Client: The target is a DUF2383 domain-containing protein from Nannocystis. Its site is a largely helical, hydrophobic surface with charged edges.

Target sequence: MSQPSEAQDTLVTLYRGEAAAAEAYDRALKKFAGQPEEPILKEIRAEHREAMKHLELELRRNGIVAPEGPGPWGVVFNALGSLTALVNDEVPLQMLQHGEEVGIEEHERALASGSFSPNVTRRIRESRNRCEQHRERLQNLRDVITTQPNRPMI

Starting minibinder: MSEDEEEELKRATEYLFTFVEETDDDDVDEETDEELERILRRLEGMSEEARRYIRWVYRFAKDLRRSLR

The two are predicted to dock like this:
Amino acid sequence: MSQPSEAQDTLVTLYRGEAAAAEAYDRALKKFAGQPEEPILKEIRAEHREAMKHLELELRRNGIVAPEGPGPWGVVFNALGSLTALVNDEVPLQMLQHGEEVGIEEHERALASGSFSPNVTRRIRESRNRCEQHRERLQNLRDVITTQPNRPMI
Amino acid sequence: MSEDEEEELKRATEYLFTFVEETDDDDVDEETDEELERILRRLEGMSEEARRYIRWVYRFAKDLRRSLR
Repeated sequence: MSQPSEAQDTLVTLYRGEAAAAEAYDRALKKFAGQPEEPILKEIRAEHREAMKHLELELRRNGIVAPEGPGPWGVVFNALGSLTALVNDEVPLQMLQHGEEVGIEEHERALASGSFSPNVTRRIRESRNRCEQHRERLQNLRDVITTQPNRPMI
Repeated sequence: MSEDEEEELKRATEYLFTFVEETDDDDVDEETDEELERILRRLEGMSEEARRYIRWVYRFAKDLRRSLR
């Protein structure tokens, strides 16, 4: 009976991370419904969902059914979200930004493993670069909120 | 991941976050570093992935503490 390779385990971890990120943006979007941040957060969520699709295809090529649960990261992130839910509007963006940092580190670990073909390596690098862009966009959103703390609601 | 493991990871997350938030300003880095290591030893039966995310909880809690003070 064959065992999953380290490369296959790494792909599963990246897929779970993208799925958990998409869920995190789903929850944040409830807080920012109708707010100026909403369109940007939707764009980032869509990019995580697209990354999920690419990873699912690669898992399928390896004979692996994509996992359905959020895994350990989802457990941790949900618990933190509950603990910080009522602090202020900037904290959800800070949490998303830290989540993107987790994603960057997991992609860098995958790249350092040397376990993947050139084509898969390129896609992992592209996904890491998107996480870096998300972190920057989230920082820009946070900067705006800290300069306008009493903004009007729609 | 089993339901027992999920519950233990959730409790560890909640405990670590609260510990970092509530520790006095004086030697916070030393006390919270020590507590992080105790938690990670309790979680040695969990995956490396889960333990990496506990280290992220620590970093997040310290960053949030700084931003709110």

Consultant: Structures and binding effects alike are computed, not measured, and may be mistaken. Residues numbered 70 and above are the target's; lower numbers are the binder's unless marked otherwise. Each round edits the baseline, the best design so far.

Client: In helix 1, E6 touches V75, and binder T13 touches V76, A79 and L80. In helix 3, W56 meets H98 and V102. If we make E6L, T13S and W56F, do we lose affinity?

Consultant: Yes, predicted affinity falls. L6 adds P72, and F56 adds W73, V76, F77 and L80, but S13 only grazes V76. Losing threonine's methyl group may outweigh those gains, though no replacement is isolated.

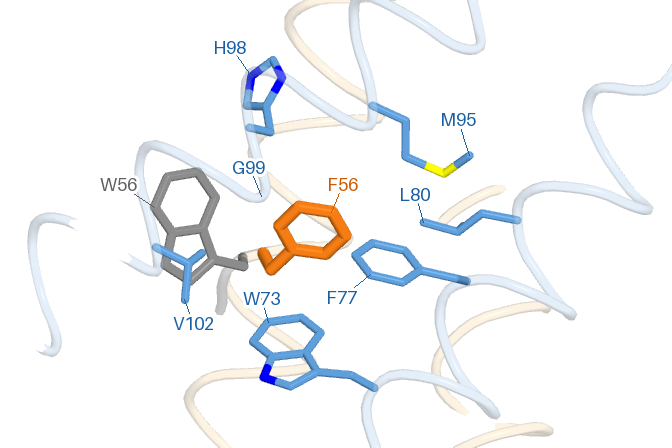
W56F near target W73, F77, L80 and H98, with the old side chain gray, the new orange and target residues blue. In every panel, a dashed line is a polar contact in that particular model; some don't hold up in repeat predictions, and the text doesn't count them.

Client: R52, in helix 3, forms a salt bridge with E106 and lies against R109. Tell me what R52Y, with E6Y and W56Y, does to affinity.

Consultant: Lowers it, as modelled. Y6 adds G71 and P72, and Y56 gains hydrophobic contacts and a hydrogen bond to M95's backbone. Y52 merely brushes R109, so the lost salt bridge is a plausible cause.

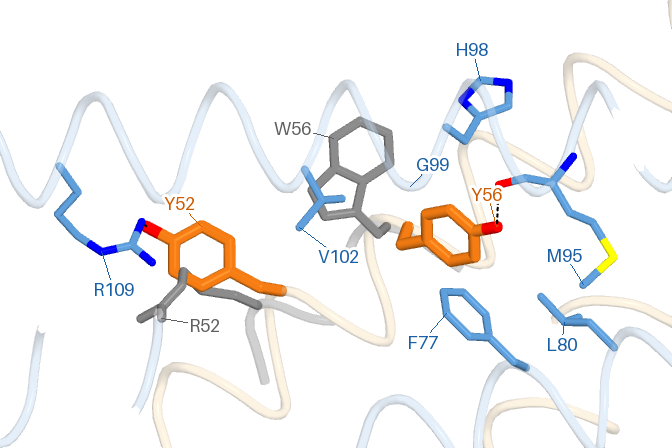
W56Y and R52Y near target F77, M95, H98 and R109.

Client: E14 rests on L83, and D63 hydrogen-bonds to H98. Is binding enhanced by the E14I, W56H and D63S variant?

Consultant: No, predicted binding is greatly diminished. The binder shifts: I14 meets V75, H56 hydrogen-bonds to E106, and S63 to Q94. Histidine may be too polar for the hydrophobic surface near position 56.

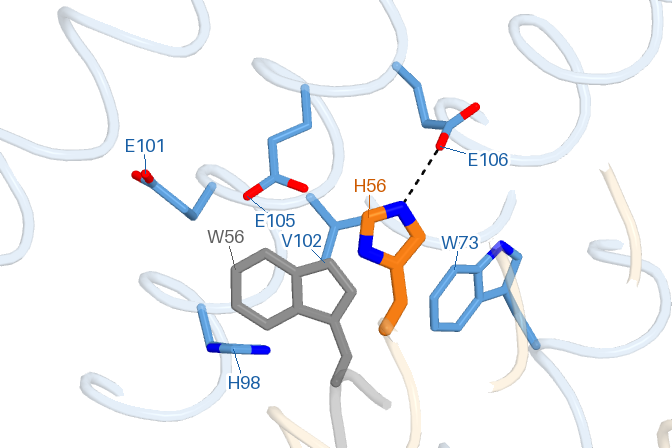
W56H near target W73, V102 and E106.

Client: K10 skims V75 and A79. Which direction does affinity move with K10M plus R52Y, which replaces E106's partner?

Consultant: Downward, in the prediction. M10 stays just as peripheral, while Y52 hydrogen-bonds to E105. A neutral hydrogen bond probably cannot repay the lost charge pair.

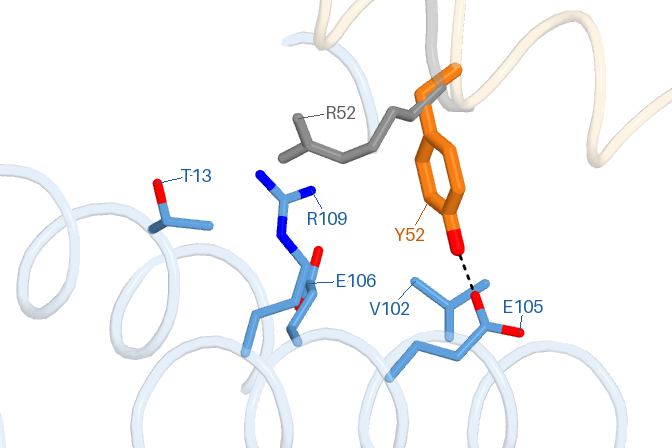
R52Y near target E105, E106 and R109.

Client: In helix 3, E49 touches target T13 and P72, while Y53 touches P72, W73, V102 and E106. If we make E49G and Y53A, do we lose affinity?

Consultant: No, we are predicted to gain it, and both replacements enter the baseline. G49 hardly reaches P72, while A53 sits against P72, W73 and V76. V57 gains V76, and E6 gains P70. Removing bulk may let helix 3 settle closer.

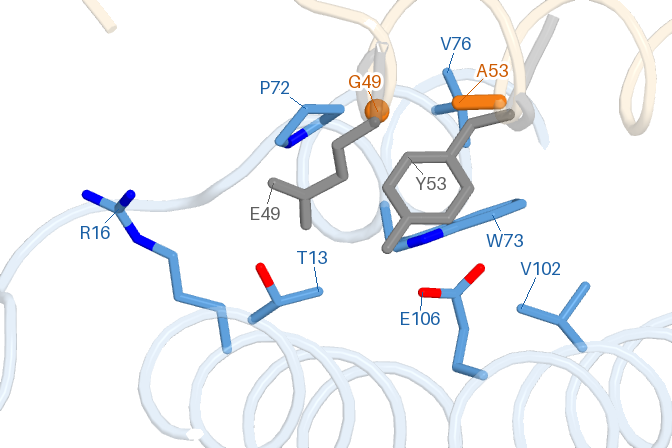
Y53A and E49G near target T13, P72, W73 and V76.

Client: The terminal M1 touches P72, and R52 still pairs with E106. Tell me what M1R with R52W does to affinity.

Consultant: Lowers it sharply, by prediction. R1 has no stable contact, and W52 only grazes W73 and R109. Giving up both a nonpolar contact and the salt bridge likely contributes.

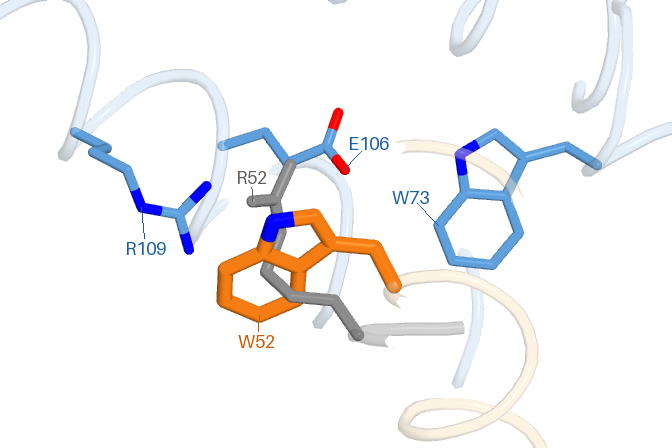
R52W near target W73, E106 and R109.

Client: Loop residue S47 brushes P72, and A53 contacts P72, W73 and V76. W56 now lies among W73, V76, F77, L80, H98 and V102, hydrogen-bonding to H98's backbone. Is binding enhanced by S47G, A53Y and W56F?

Consultant: No, computed binding is greatly diminished. No reliable bound arrangement emerges, so there are no contacts to explain it. Tyrosine may undo the closer fit that alanine allows.

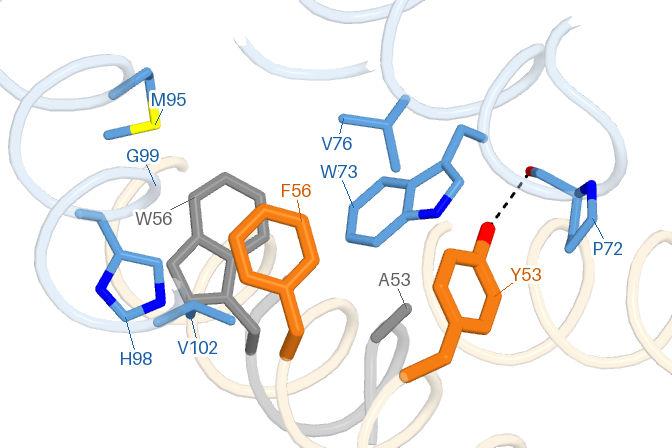
W56F and A53Y near target P72, W73, H98 and V102.

Client: E6 touches P70 and V75, while R11 has no lasting target contact. Which direction does affinity move with E6L, R11D and A53Y?

Consultant: Steeply downward, as predicted, and the binder's placement is uncertain. Tyrosine at 53 is the suspect shared with the previous round, although the charge reversal at 11 could also matter.

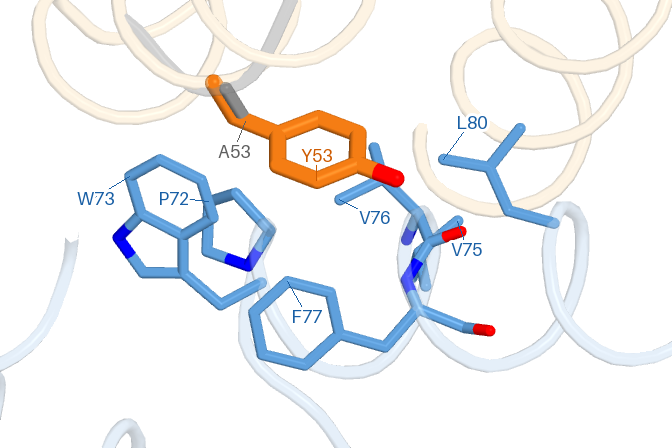
A53Y, laid onto the baseline pose, near target P72, W73 and V76.

Client: L9, in helix 1, nestles against P72, V75 and V76. If we make L9K, along with R52F opposite E106, do we lose affinity?

Consultant: Yes, expected affinity falls steeply, with no dependable pose to inspect. Plausibly, lysine brings a charge onto a hydrophobic patch while phenylalanine removes a useful charge from the edge.

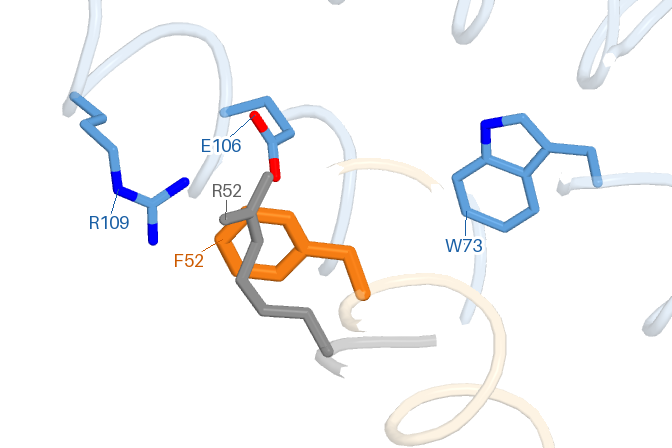
R52F near target W73, E106 and R109.

Client: Along helix 3, V57 touches V76 and L80, and L64 touches V91. Tell me what V57F with L64T does to affinity.

Consultant: Lowers it greatly, in the model. F57 keeps the same partners, but T64 only skims Q94. Binder T13 loses L80, and W56 loses V76, suggesting the larger ring props the surfaces apart.

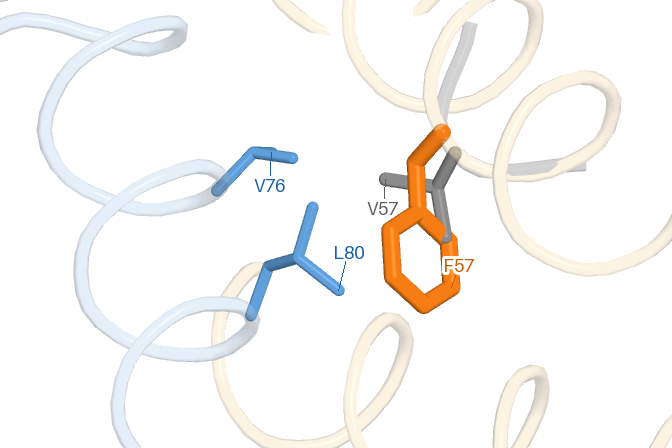
V57F near target V76 and L80.

Client: G49 scarcely meets P72, while L9 and R52 hold their usual partners. Is binding enhanced by L9V, G49D and R52P?

Consultant: No, predicted binding is diminished. D49 reaches P72 and W73, but the shorter V9 retains only V75. P52 forfeits the salt bridge and, lacking a backbone amide hydrogen, may also disturb helix 3.

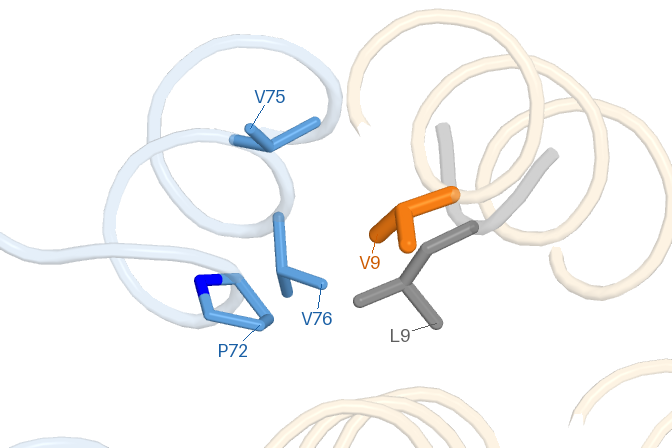
L9V near target P72, V75 and V76.

Client: D33, in helix 2, makes no regular target contact, whereas A53 and W56 both meet W73 and V76. Which direction does affinity move with D33G, A53Y and W56F?

Consultant: Far downward, by prediction, without a trustworthy pose. Bulk at 53 is again a likely burden, and flexible glycine could weaken helix 2.

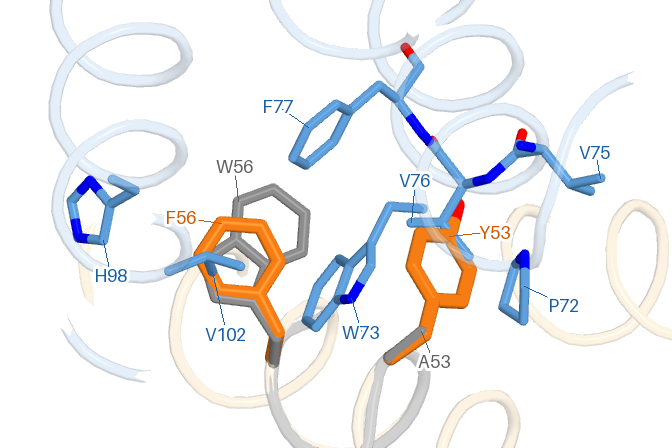
W56F and A53Y, laid onto the baseline pose, near target W73, V76 and H98.

Client: In helix 1, F17 covers L80, L83 and T84, while L9 and, faintly, K10 meet V75. If we make L9F, K10R and F17Q, do we lose affinity?

Consultant: Yes, modelled affinity falls sharply, and the new contacts cannot be assigned. Polar glutamine may cover the target's leucines poorly, and phenylalanine may crowd position 9.

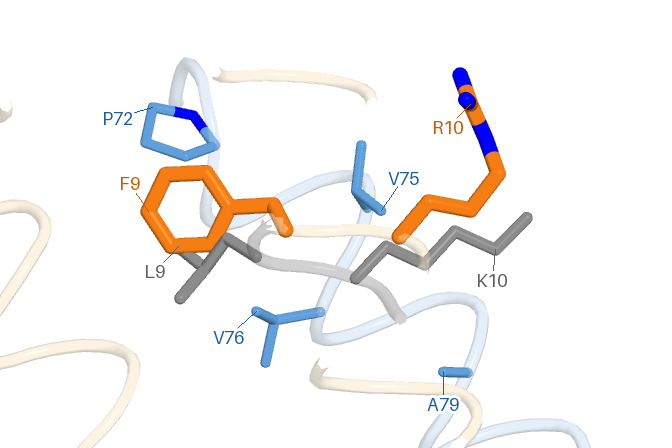
L9F and K10R near target P72, V75, V76 and A79.

Client: E6 contacts P70 and V75, G49 grazes P72, and W56 fills the hollow between W73 and H98. Tell me what E6L, G49E and W56F do to affinity.

Consultant: They raise it, in the prediction, and all join the baseline. L6 rests on V75, and F56 keeps tryptophan's packing partners without its hydrogen bond. E49 touches P72 and W73, hydrogen-bonds to target T13 and forms a salt bridge with target R16. The starting glutamate lacks those polar links, so A53 may help it reach, but no single replacement can take the credit.

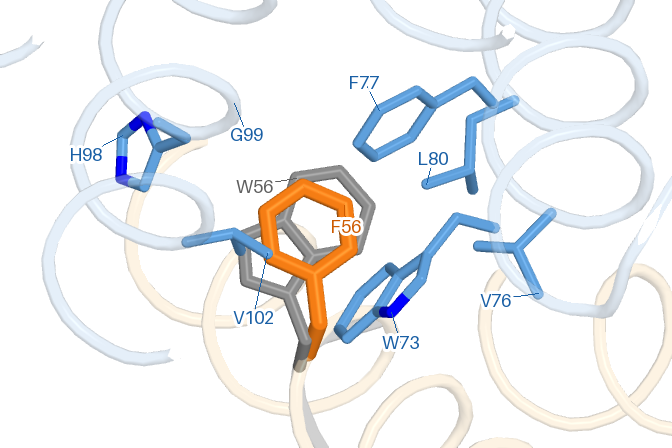
W56F near target W73, V76, F77, L80, H98 and V102.

Client: Loop residue D25 has no persistent target contact, and A53 still meets P72, W73 and V76. Is binding enhanced by D25P with A53Y?

Consultant: No, expected binding is greatly diminished. P25 stays uninvolved, and Y53 touches P72, W73 and V102. E49 loses its hold on target T13 and W73, as though the ring displaces it.

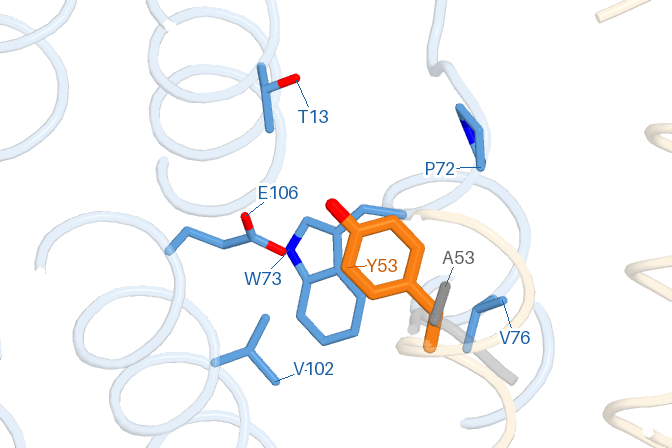
A53Y near target T13, P72, W73 and V102.

Client: F17 lies on L80, L83 and T84, L64 lies on V91, and R55 has no fixed target partner. Which direction does affinity move with F17Y, R55K and L64V?

Consultant: Nowhere much; predicted affinity stays put, and so does the baseline. Y17 and V64 keep those contacts, and K55 stays free. V64's backbone hydrogen-bonds to Q94, while E49 loses its bridge to target R16. These conservative replacements seem to preserve the main packing.

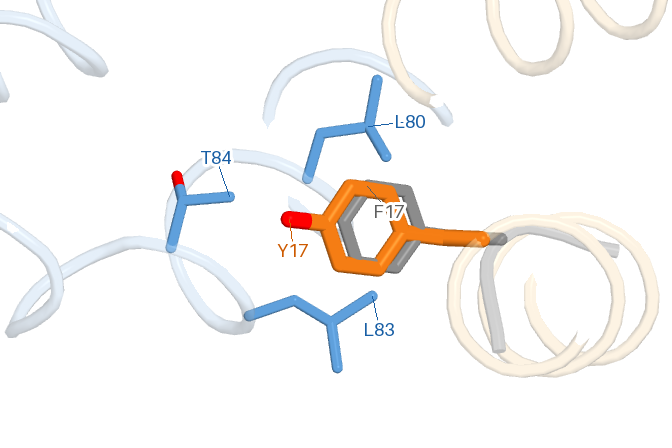
F17Y near target L80, L83 and T84.

Client: If we make R55K, off the interface, with A53Y, against P72, W73 and V76, do we lose affinity?

Consultant: Yes, computed affinity falls greatly. Y53 keeps alanine's partners, but E49 loses target T13, and L9 loses V75. Since K55 makes no stable contact and appears tolerated in the previous round, tyrosine's bulk is the likely cause.

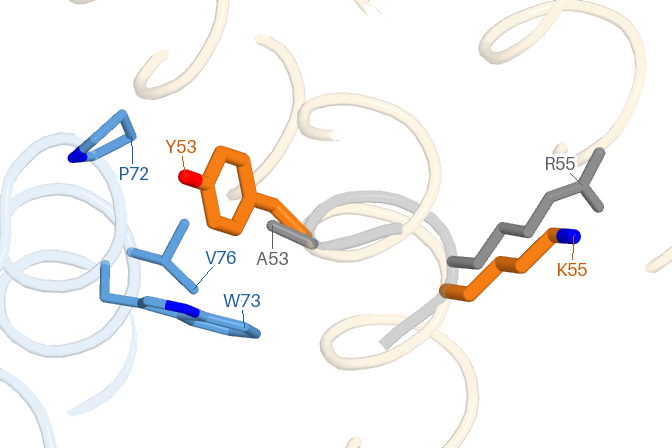
A53Y and R55K with target P72, W73 and V76.

Client: G45 sits in a loop without steady target contact. Tell me what G45P with A53Y does to affinity.

Consultant: Lowers it greatly, as modelled. P45 gains no partner, and Y53 again meets P72, W73 and V76. E49 loses its hydrogen bond, L9 loses V75, and binder T13 loses A79. The ring probably unsettles both contacting helices.

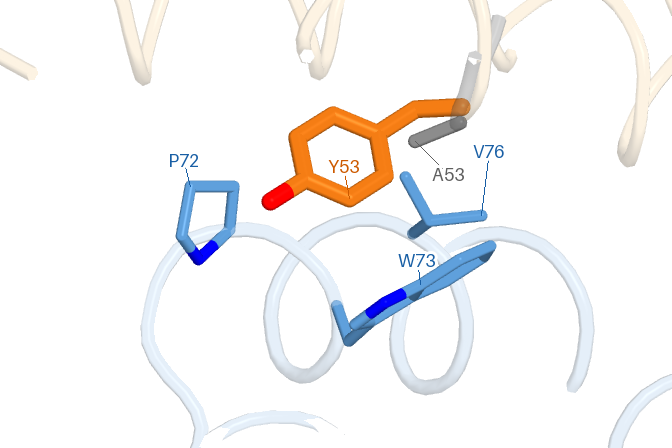
A53Y near target P72, W73 and V76.

Client: Which design comes out best overall?

Consultant: The one carrying E6L, Y53A and W56F, with position 49 back to glutamate. It is predicted to bind far better than the start, with a confidently modelled interface.

Final sequence: MSEDELEELKRATEYLFTFVEETDDDDVDEETDEELERILRRLEGMSEEARRAIRFVYRFAKDLRRSLR

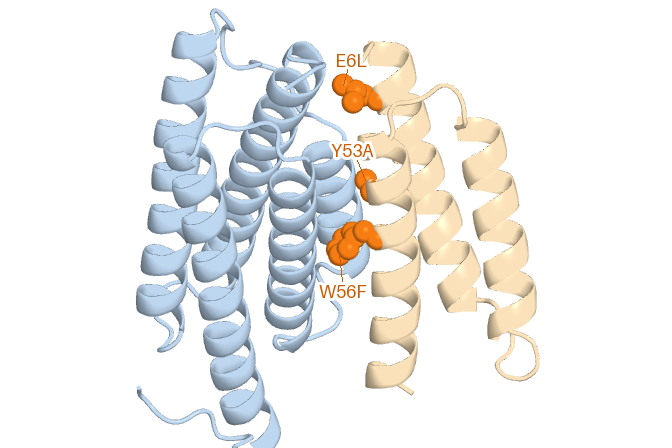
The whole final complex, with the target pale blue, the binder pale orange and side chains that differ from the start as orange spheres.

Client: What does this target want from a binder?

Consultant: The predictions favor a close-fitting hydrophobic face on helices 1 and 3. The clearest preference is small alanine over tyrosine at 53, against P72, W73 and V76. Around it, they favor aromatic rings at 17 and 56, leucine at 9, threonine at 13 and compact valine at 57, though the evidence comes from combined replacements. F60 also packs into the site but is untested.

At the edge, they favor complementary charges: R52 for target E106, and E49 near target T13 and R16. They argue against bulk at 53 or 57, removing the arginine at 52, and putting polar or charged side chains on the hydrophobic patch. Extra contacts from a larger side chain seem to help little when its neighbors lose theirs.